# A nanobody against a halobacterial output domain

The starting design was a 123-residue nanobody set against a halobacterial output domain-containing protein from Natrialbaceae, possibly a single domain of it. All structures and binding effects described here were computed rather than measured.

Target sequence: MHPALATAFDRIAAREGREPTALPPLYEAVDPEAVTALLESPAAVTVRFAYAGYVVVIGPDPLEVEVIDEDR

Starting design: QVQLVETGGGLVQPGGSLRLSCTASGFTFTMHRMNWVRQAPGKGLEWLSRIGAYSGRIKYADSVKGRFTISRDNAKNTLYLQMNSLQPDDTAVYFCAREAYDFDLGKFILDSWGQGTQVTVSS

Residues are numbered sequentially along each chain, without an antibody scheme. The binder's CDR1 lay against target Pro24, Glu28 and the Ala52–Gly53 turn. CDR2 reached from target Glu16 and the following loop across to Asp69, while CDR3 covered the strands flanking the turn and the acidic tail, Asp69 to Asp71.

Each design was compared with the reference, the best design up to that point. Mutations were carried forward only when their design became the reference.

## The strand face and the turn

The first design combined Gly52→Lys with Phe103→Trp. Binder Gly52 had grazed target Glu16, and Phe103 had rested on target Arg48, Phe49 and Ala50. The predicted effect on binding was neutral. Lys52 formed a salt bridge with target Asp69 and Trp103 added target Val55, but binder Lys59 lost its bridge to target Glu70. Gains and losses may have cancelled.

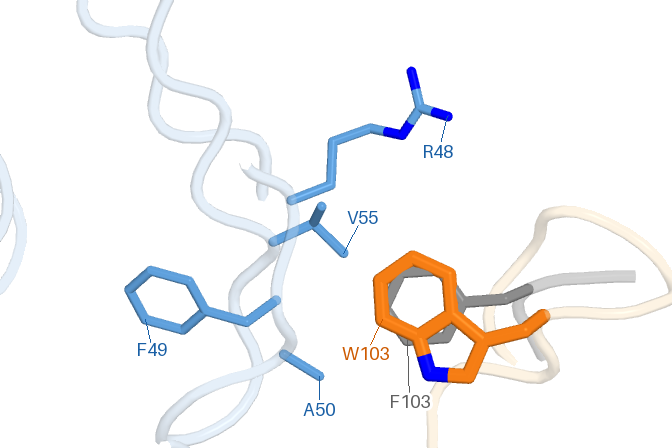
Phe103→Trp beside target Arg48, Phe49, Ala50 and Val55, with the old side chain gray, the new orange and the target blue. These views use one predicted model apiece and draw its polar contacts as dashes; only those that persist from model to model count as bonds in the text.

Arg33→Leu replaced a CDR1 residue that touched target Gly53 and hydrogen-bonded to the Asp69 backbone. In a word, the prediction was neutral. Leucine kept only the Gly53 contact, while binder Arg50 gained a salt bridge to target Asp71, suggesting that the hydrogen bond was replaceable.

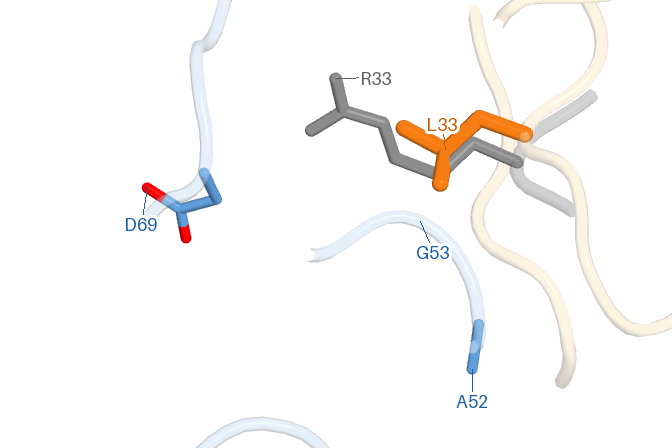
Arg33→Leu near target Ala52, Gly53 and Asp69.

Phe103→Ile and Lys107→Arg altered CDR3 where it met the target's Arg48–Ala50 strand and Asp71, respectively. Predicted affinity was reduced. No reliable pose emerged; isoleucine may have covered the strand less well than an aromatic ring, though neither mutation was tested alone.

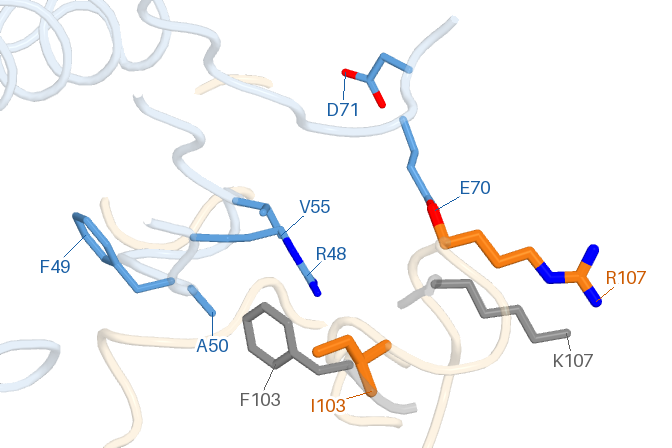
Phe103→Ile and Lys107→Arg with target Arg48 to Ala50, Glu70 and Asp71.

## The helix-side loop and the acidic tail

Thr30→Ile changed a CDR1 residue that brushed target Pro24 and Ala52. With it, the target was expected to be held about as tightly. Isoleucine settled against Pro24, but binder Tyr54 lost its backbone hydrogen bond to target Glu16, perhaps offsetting the gain.

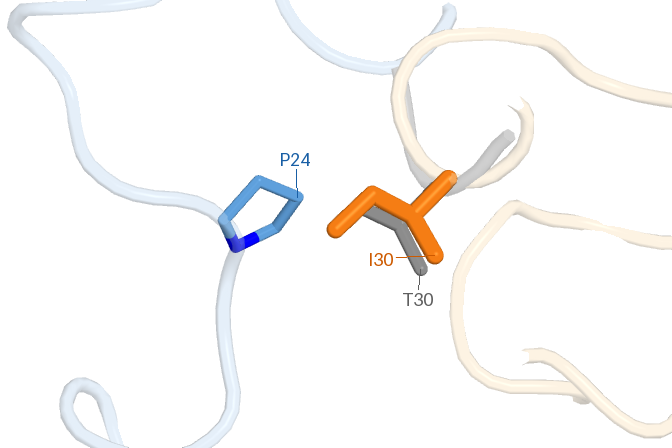
Thr30→Ile beside target Pro24.

Tyr54→Val came with Phe108→Trp. Binder Tyr54 had spanned target Glu16, Arg18 and Ala22 to Pro24, while Phe108 had covered target Gly53, Tyr54, Asp69 and Glu70. The substitutions enhanced predicted affinity, and this design became the reference. Val54 touched target Glu16, Arg18 and Leu23, with a backbone hydrogen bond to Arg18, and the binder's Gly56 backbone bonded to Glu16. Trp108 added target Val55. A smaller residue may have let CDR2 settle better, but the pair shared the credit.

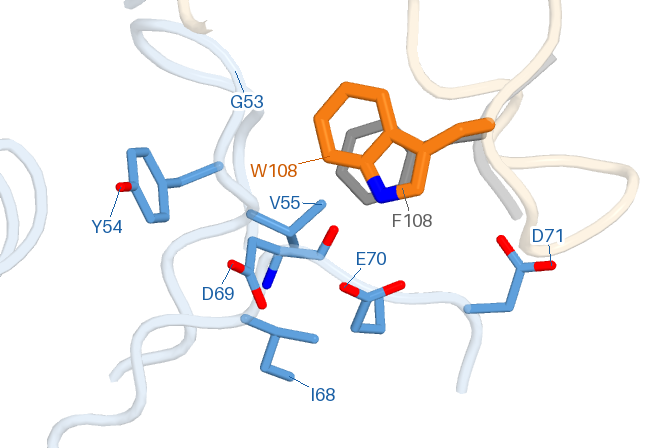
Phe108→Trp among target Gly53 to Val55 and Ile68 to Asp71.

Gly56→Tyr and Arg57→Asp changed two CDR2 residues that contacted target Glu16, the arginine also pairing with target Asp69. The computed effect was strongly unfavorable. The complex could not be modelled with confidence. Aspartate probably faced repulsion from both acids, and tyrosine may have distorted the loop.

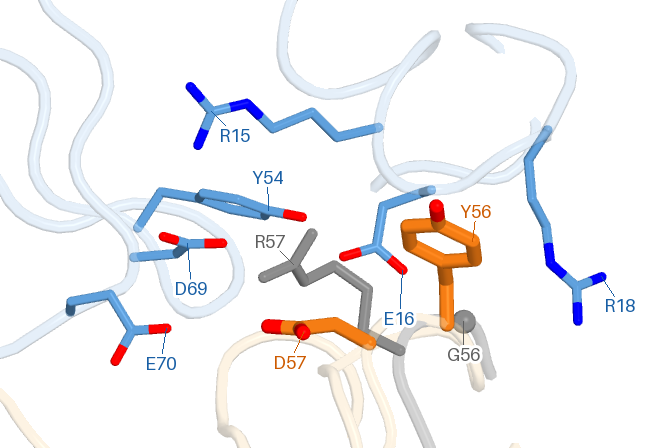
Gly56→Tyr and Arg57→Asp near target Arg15, Glu16 and Asp69.

Arg33→Ser and Trp108→Leu replaced two residues that both met target Gly53 and Asp69. The prediction, in short, was far worse. No dependable pose was found. Since position 33 had tolerated leucine, loss of the ring at 108 seemed the likelier cause, although serine could have contributed.

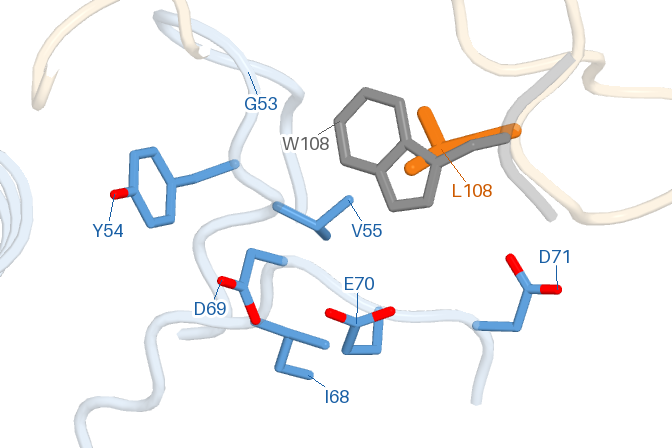
Trp108→Leu, laid onto the earlier design's pose, with target Gly53 to Val55 and Ile68 to Asp71.

Thr30→Val altered a residue that by now rested on target Pro24. Modelled affinity was essentially unchanged. Valine, similar in shape, kept that contact, suggesting that the threonine hydroxyl contributed little.

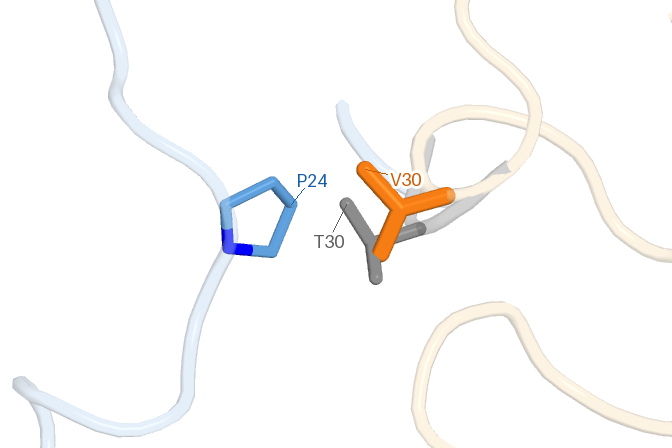
Thr30→Val beside target Pro24.

Thr28→Ile was paired with Val54→Ile. In the reference, Thr28 only skimmed target Glu28, and Val54 lay against target Glu16, Arg18 and Leu23. With both adopted, the target was predicted to be held more tightly, and the design became the reference. Ile28 leaned on Glu28, and Ile54 met target Glu16 and Pro24 while keeping the backbone bond to Arg18. Binder Arg50 also bridged to target Glu70. Added nonpolar surface at either position may have improved the fit.

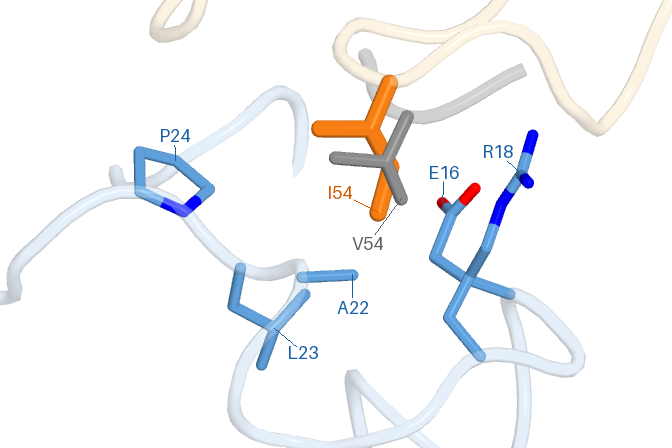
Val54→Ile among target Glu16, Arg18 and Ala22 to Pro24.

Trp108→Phe changed the ring lying over target Gly53, Tyr54, Val55 and Glu70. The substitution was neutral for predicted affinity, so tryptophan stayed. Phenylalanine traded Val55 for target Asp69. Either ring apparently sufficed, hinting that Tyr54→Val had mattered more in the earlier pair.

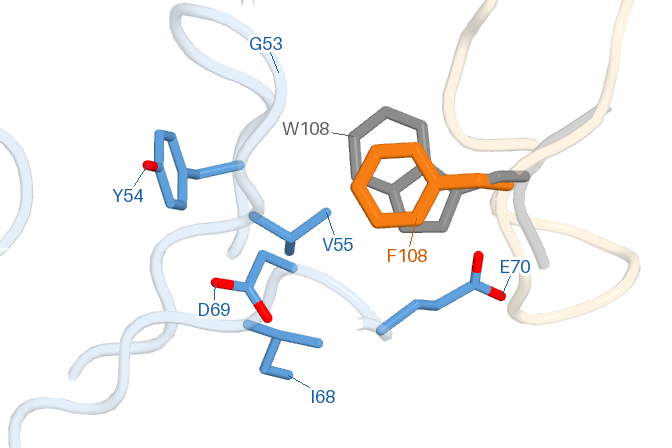
Trp108→Phe with target Gly53 to Val55 and Ile68 to Glu70.

## CDR1 and CDR2 around target Pro24

Arg33→Lys and Ile54→Asp altered residues touching, respectively, target Gly53 and target Glu16 and Pro24. The predicted effect was strongly unfavorable. The binder could not be placed reliably. A carboxylate between an acid and a nonpolar proline was a plausible cause, though not an isolated one.

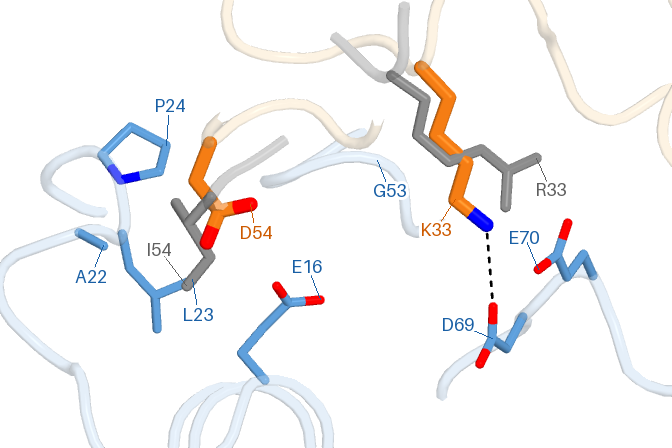
Ile54→Asp and Arg33→Lys near target Glu16, Pro24, Gly53 and Asp69.

Ile54→Met changed the same contact with target Glu16 and Pro24, together with Ser55→Leu at the fringe of target Arg18. In a word, predicted binding was worse. Methionine kept its predecessor's partners and also lay against Arg18, while Leu55 stayed peripheral. These contacts did not explain the decline.

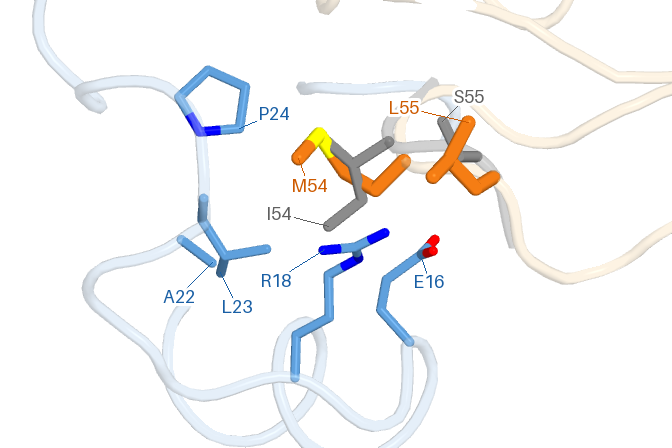
Ile54→Met and Ser55→Leu beside target Glu16, Arg18 and Pro24.

Arg33→Lys, at target Gly53, was next combined with Ile54→Tyr, at target Glu16 and Pro24. Computed affinity fell. Lys33 and binder Tyr54 hydrogen-bonded to the backbones of target Asp69 and Ala22, respectively, but binder Thr30 lost Pro24 and Arg57 lost Glu16. The bulky ring may have displaced its neighbors.

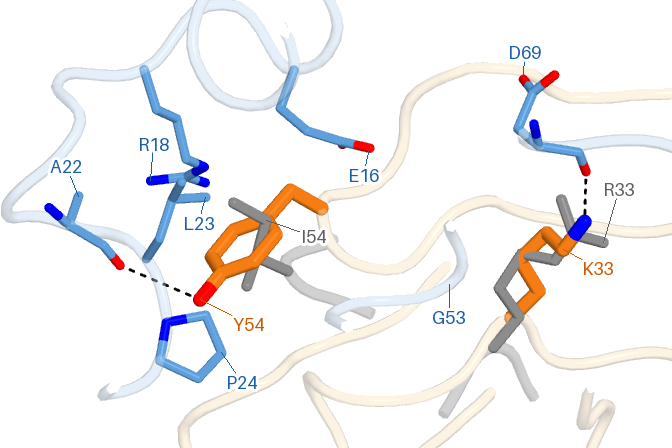
Ile54→Tyr and Arg33→Lys with target Glu16, Ala22, Pro24, Gly53 and Asp69.

Met31→Ile came with Tyr101→His. Met31 had nestled against target Pro24 and Tyr51, its backbone bonded to that of Gly53, and Tyr101 in CDR3 had covered target Val55. With these mutations, the target was expected to be held far more weakly. No trustworthy pose remained. Branching at 31 or a smaller, more polar ring at 101 could have spoiled the packing.

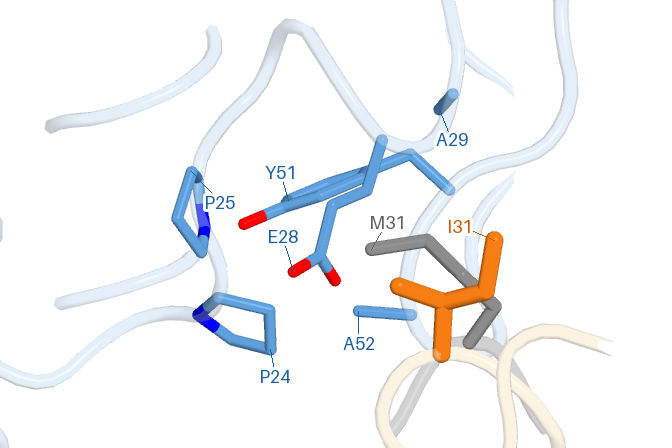
Met31→Ile among target Pro24, Glu28, Tyr51 and Ala52.

Thr30→Arg put a charge on the residue adjoining target Pro24. The substitution reduced predicted affinity. Arginine kept Pro24 and gained a salt bridge to target Glu28, while binder Arg57 lost target Glu16. The bridge perhaps failed to repay the cost of ordering and desolvating a long side chain.

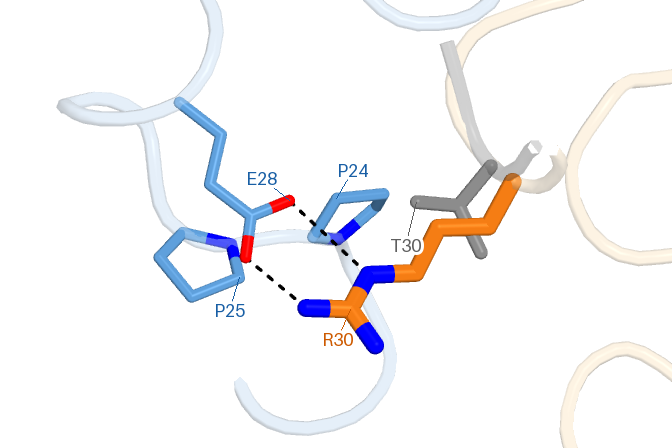
Thr30→Arg near target Pro24, Pro25 and Glu28.

## Between the turn, the tail and target Glu16

Arg33→His and Trp108→His replaced two residues meeting at target Gly53, the tryptophan also covering target Tyr54, Val55 and Glu70. The modelled effect was strongly unfavorable. Both histidines hydrogen-bonded to the Gly53 backbone, and His33 also to target Asp69, but the broad packing at 108 vanished. Polar bonds apparently could not replace it.

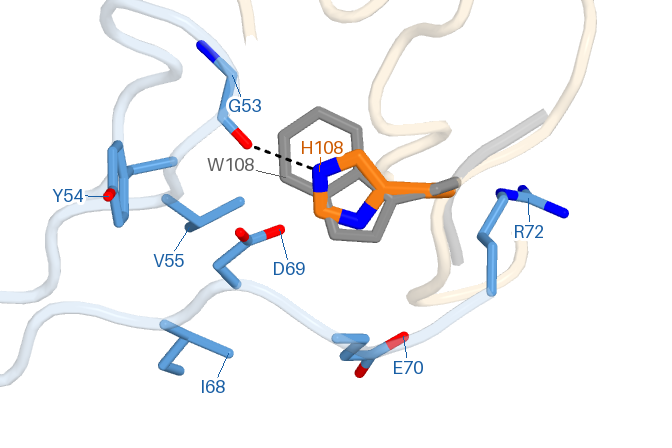
Trp108→His with target Gly53 to Val55, Asp69 and Glu70.

Arg57→Lys accompanied Trp108→Asn. Arg57 had touched target Glu16 and paired with Asp69, while Trp108 had spanned the turn and tail. Predicted affinity was greatly reduced. Lysine preserved the salt bridge but lost Glu16, and asparagine scarcely reached target Glu70, pointing to position 108 as the likelier cause.

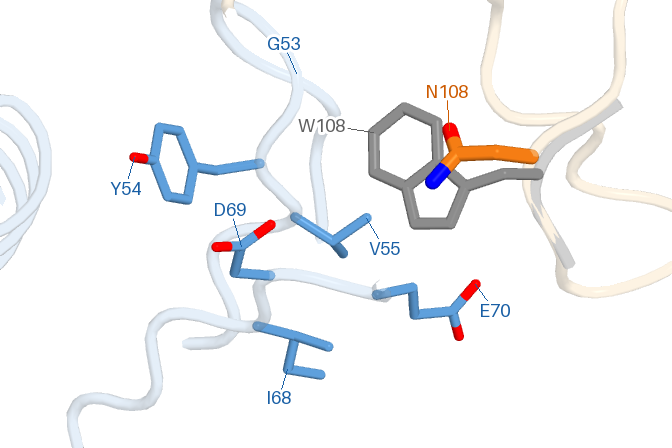
Trp108→Asn with target Gly53 to Val55 and Ile68 to Glu70.

Gly52→Ser added a side chain at a CDR2 position with no stable target contact. With serine, the target was predicted to be held more tightly, and this design became the reference. Ser52 hydrogen-bonded to target Glu16, as did the binder's Gly56 backbone. Ile54 gained target Ala22 but lost its backbone bond to Arg18, and Arg57 shifted onto target Arg15. A small hydrogen-bond donor seemed to anchor CDR2 against the helix.

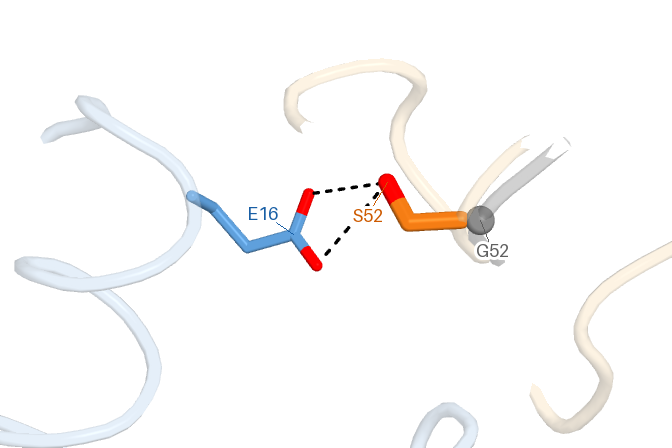
Gly52→Ser beside target Glu16.

Ala53→Ile was combined with Trp108→His. Binder Ala53 had touched target Ala52, and Trp108 had covered target Gly53 to Val55, Asp69 and Glu70. With both changes, the target was expected to be held far more weakly. Ile53 added target Glu16 and Pro24, but His108 made only a Gly53 contact and a backbone bond to Glu70. Binder Met31 also lost its bond to Gly53. Reduced packing at 108 again offered an explanation, though crowding by Ile53 remained possible.

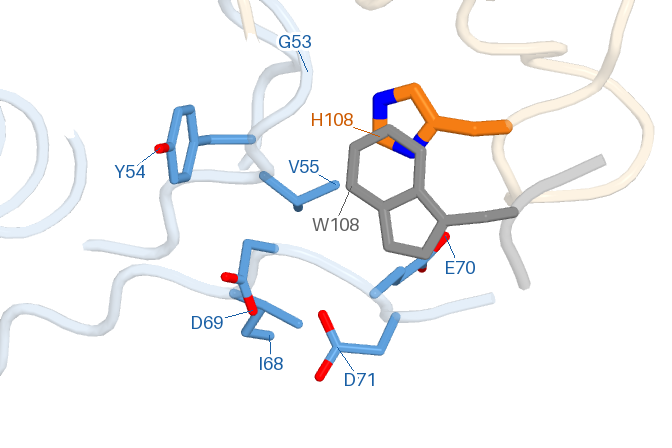
Trp108→His among target Gly53 to Val55 and Ile68 to Asp71.

## The whole interface

The best design carried Thr28→Ile, Gly52→Ser, Tyr54→Ile and Phe108→Trp. Its predicted binding was far better than that of the starting design, and its interface was modelled with confidence.

Best design: QVQLVETGGGLVQPGGSLRLSCTASGFIFTMHRMNWVRQAPGKGLEWLSRISAISGRIKYADSVKGRFTISRDNAKNTLYLQMNSLQPDDTAVYFCAREAYDFDLGKWILDSWGQGTQVTVSS

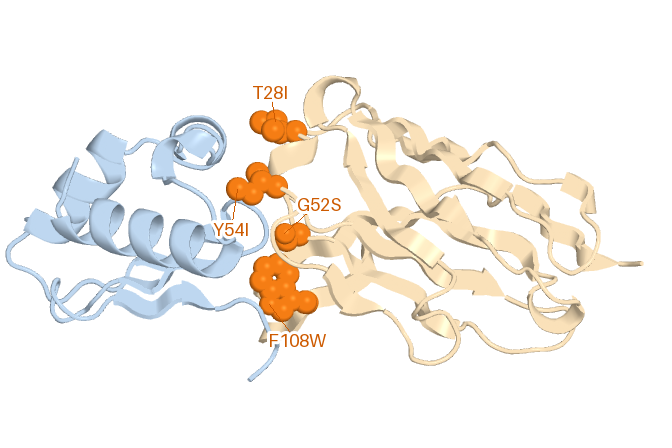
The whole complex, with the target pale blue, the binder pale orange and side chains that differ from the start as orange spheres.

The predictions favored a large hydrophobic ring, tryptophan or phenylalanine, at binder position 108, between the target's turn and tail. Every design with leucine, histidine or asparagine there fared far worse, although each carried a second mutation. In CDR2 they favored serine at 52 to bond with target Glu16, the only gain traced to a single mutation, and a branched aliphatic residue at 54. Designs with aspartate, methionine or tyrosine at 54 ranked lower.

The best design also placed Ile28 against target Glu28 and retained binder Met31 by the turn, Gly56 by the helix, Arg57 opposite target Asp69, and aromatic rings at 101 and 103 over the strands. Support for these came from contacts and paired mutations. Position 33 tolerated leucine, and position 30 accepted threonine, valine or isoleucine but not arginine. Overall, the predictions argued against placing acidic side chains near target Glu16 and Asp69, and against giving up broad nonpolar packing for extra hydrogen bonds.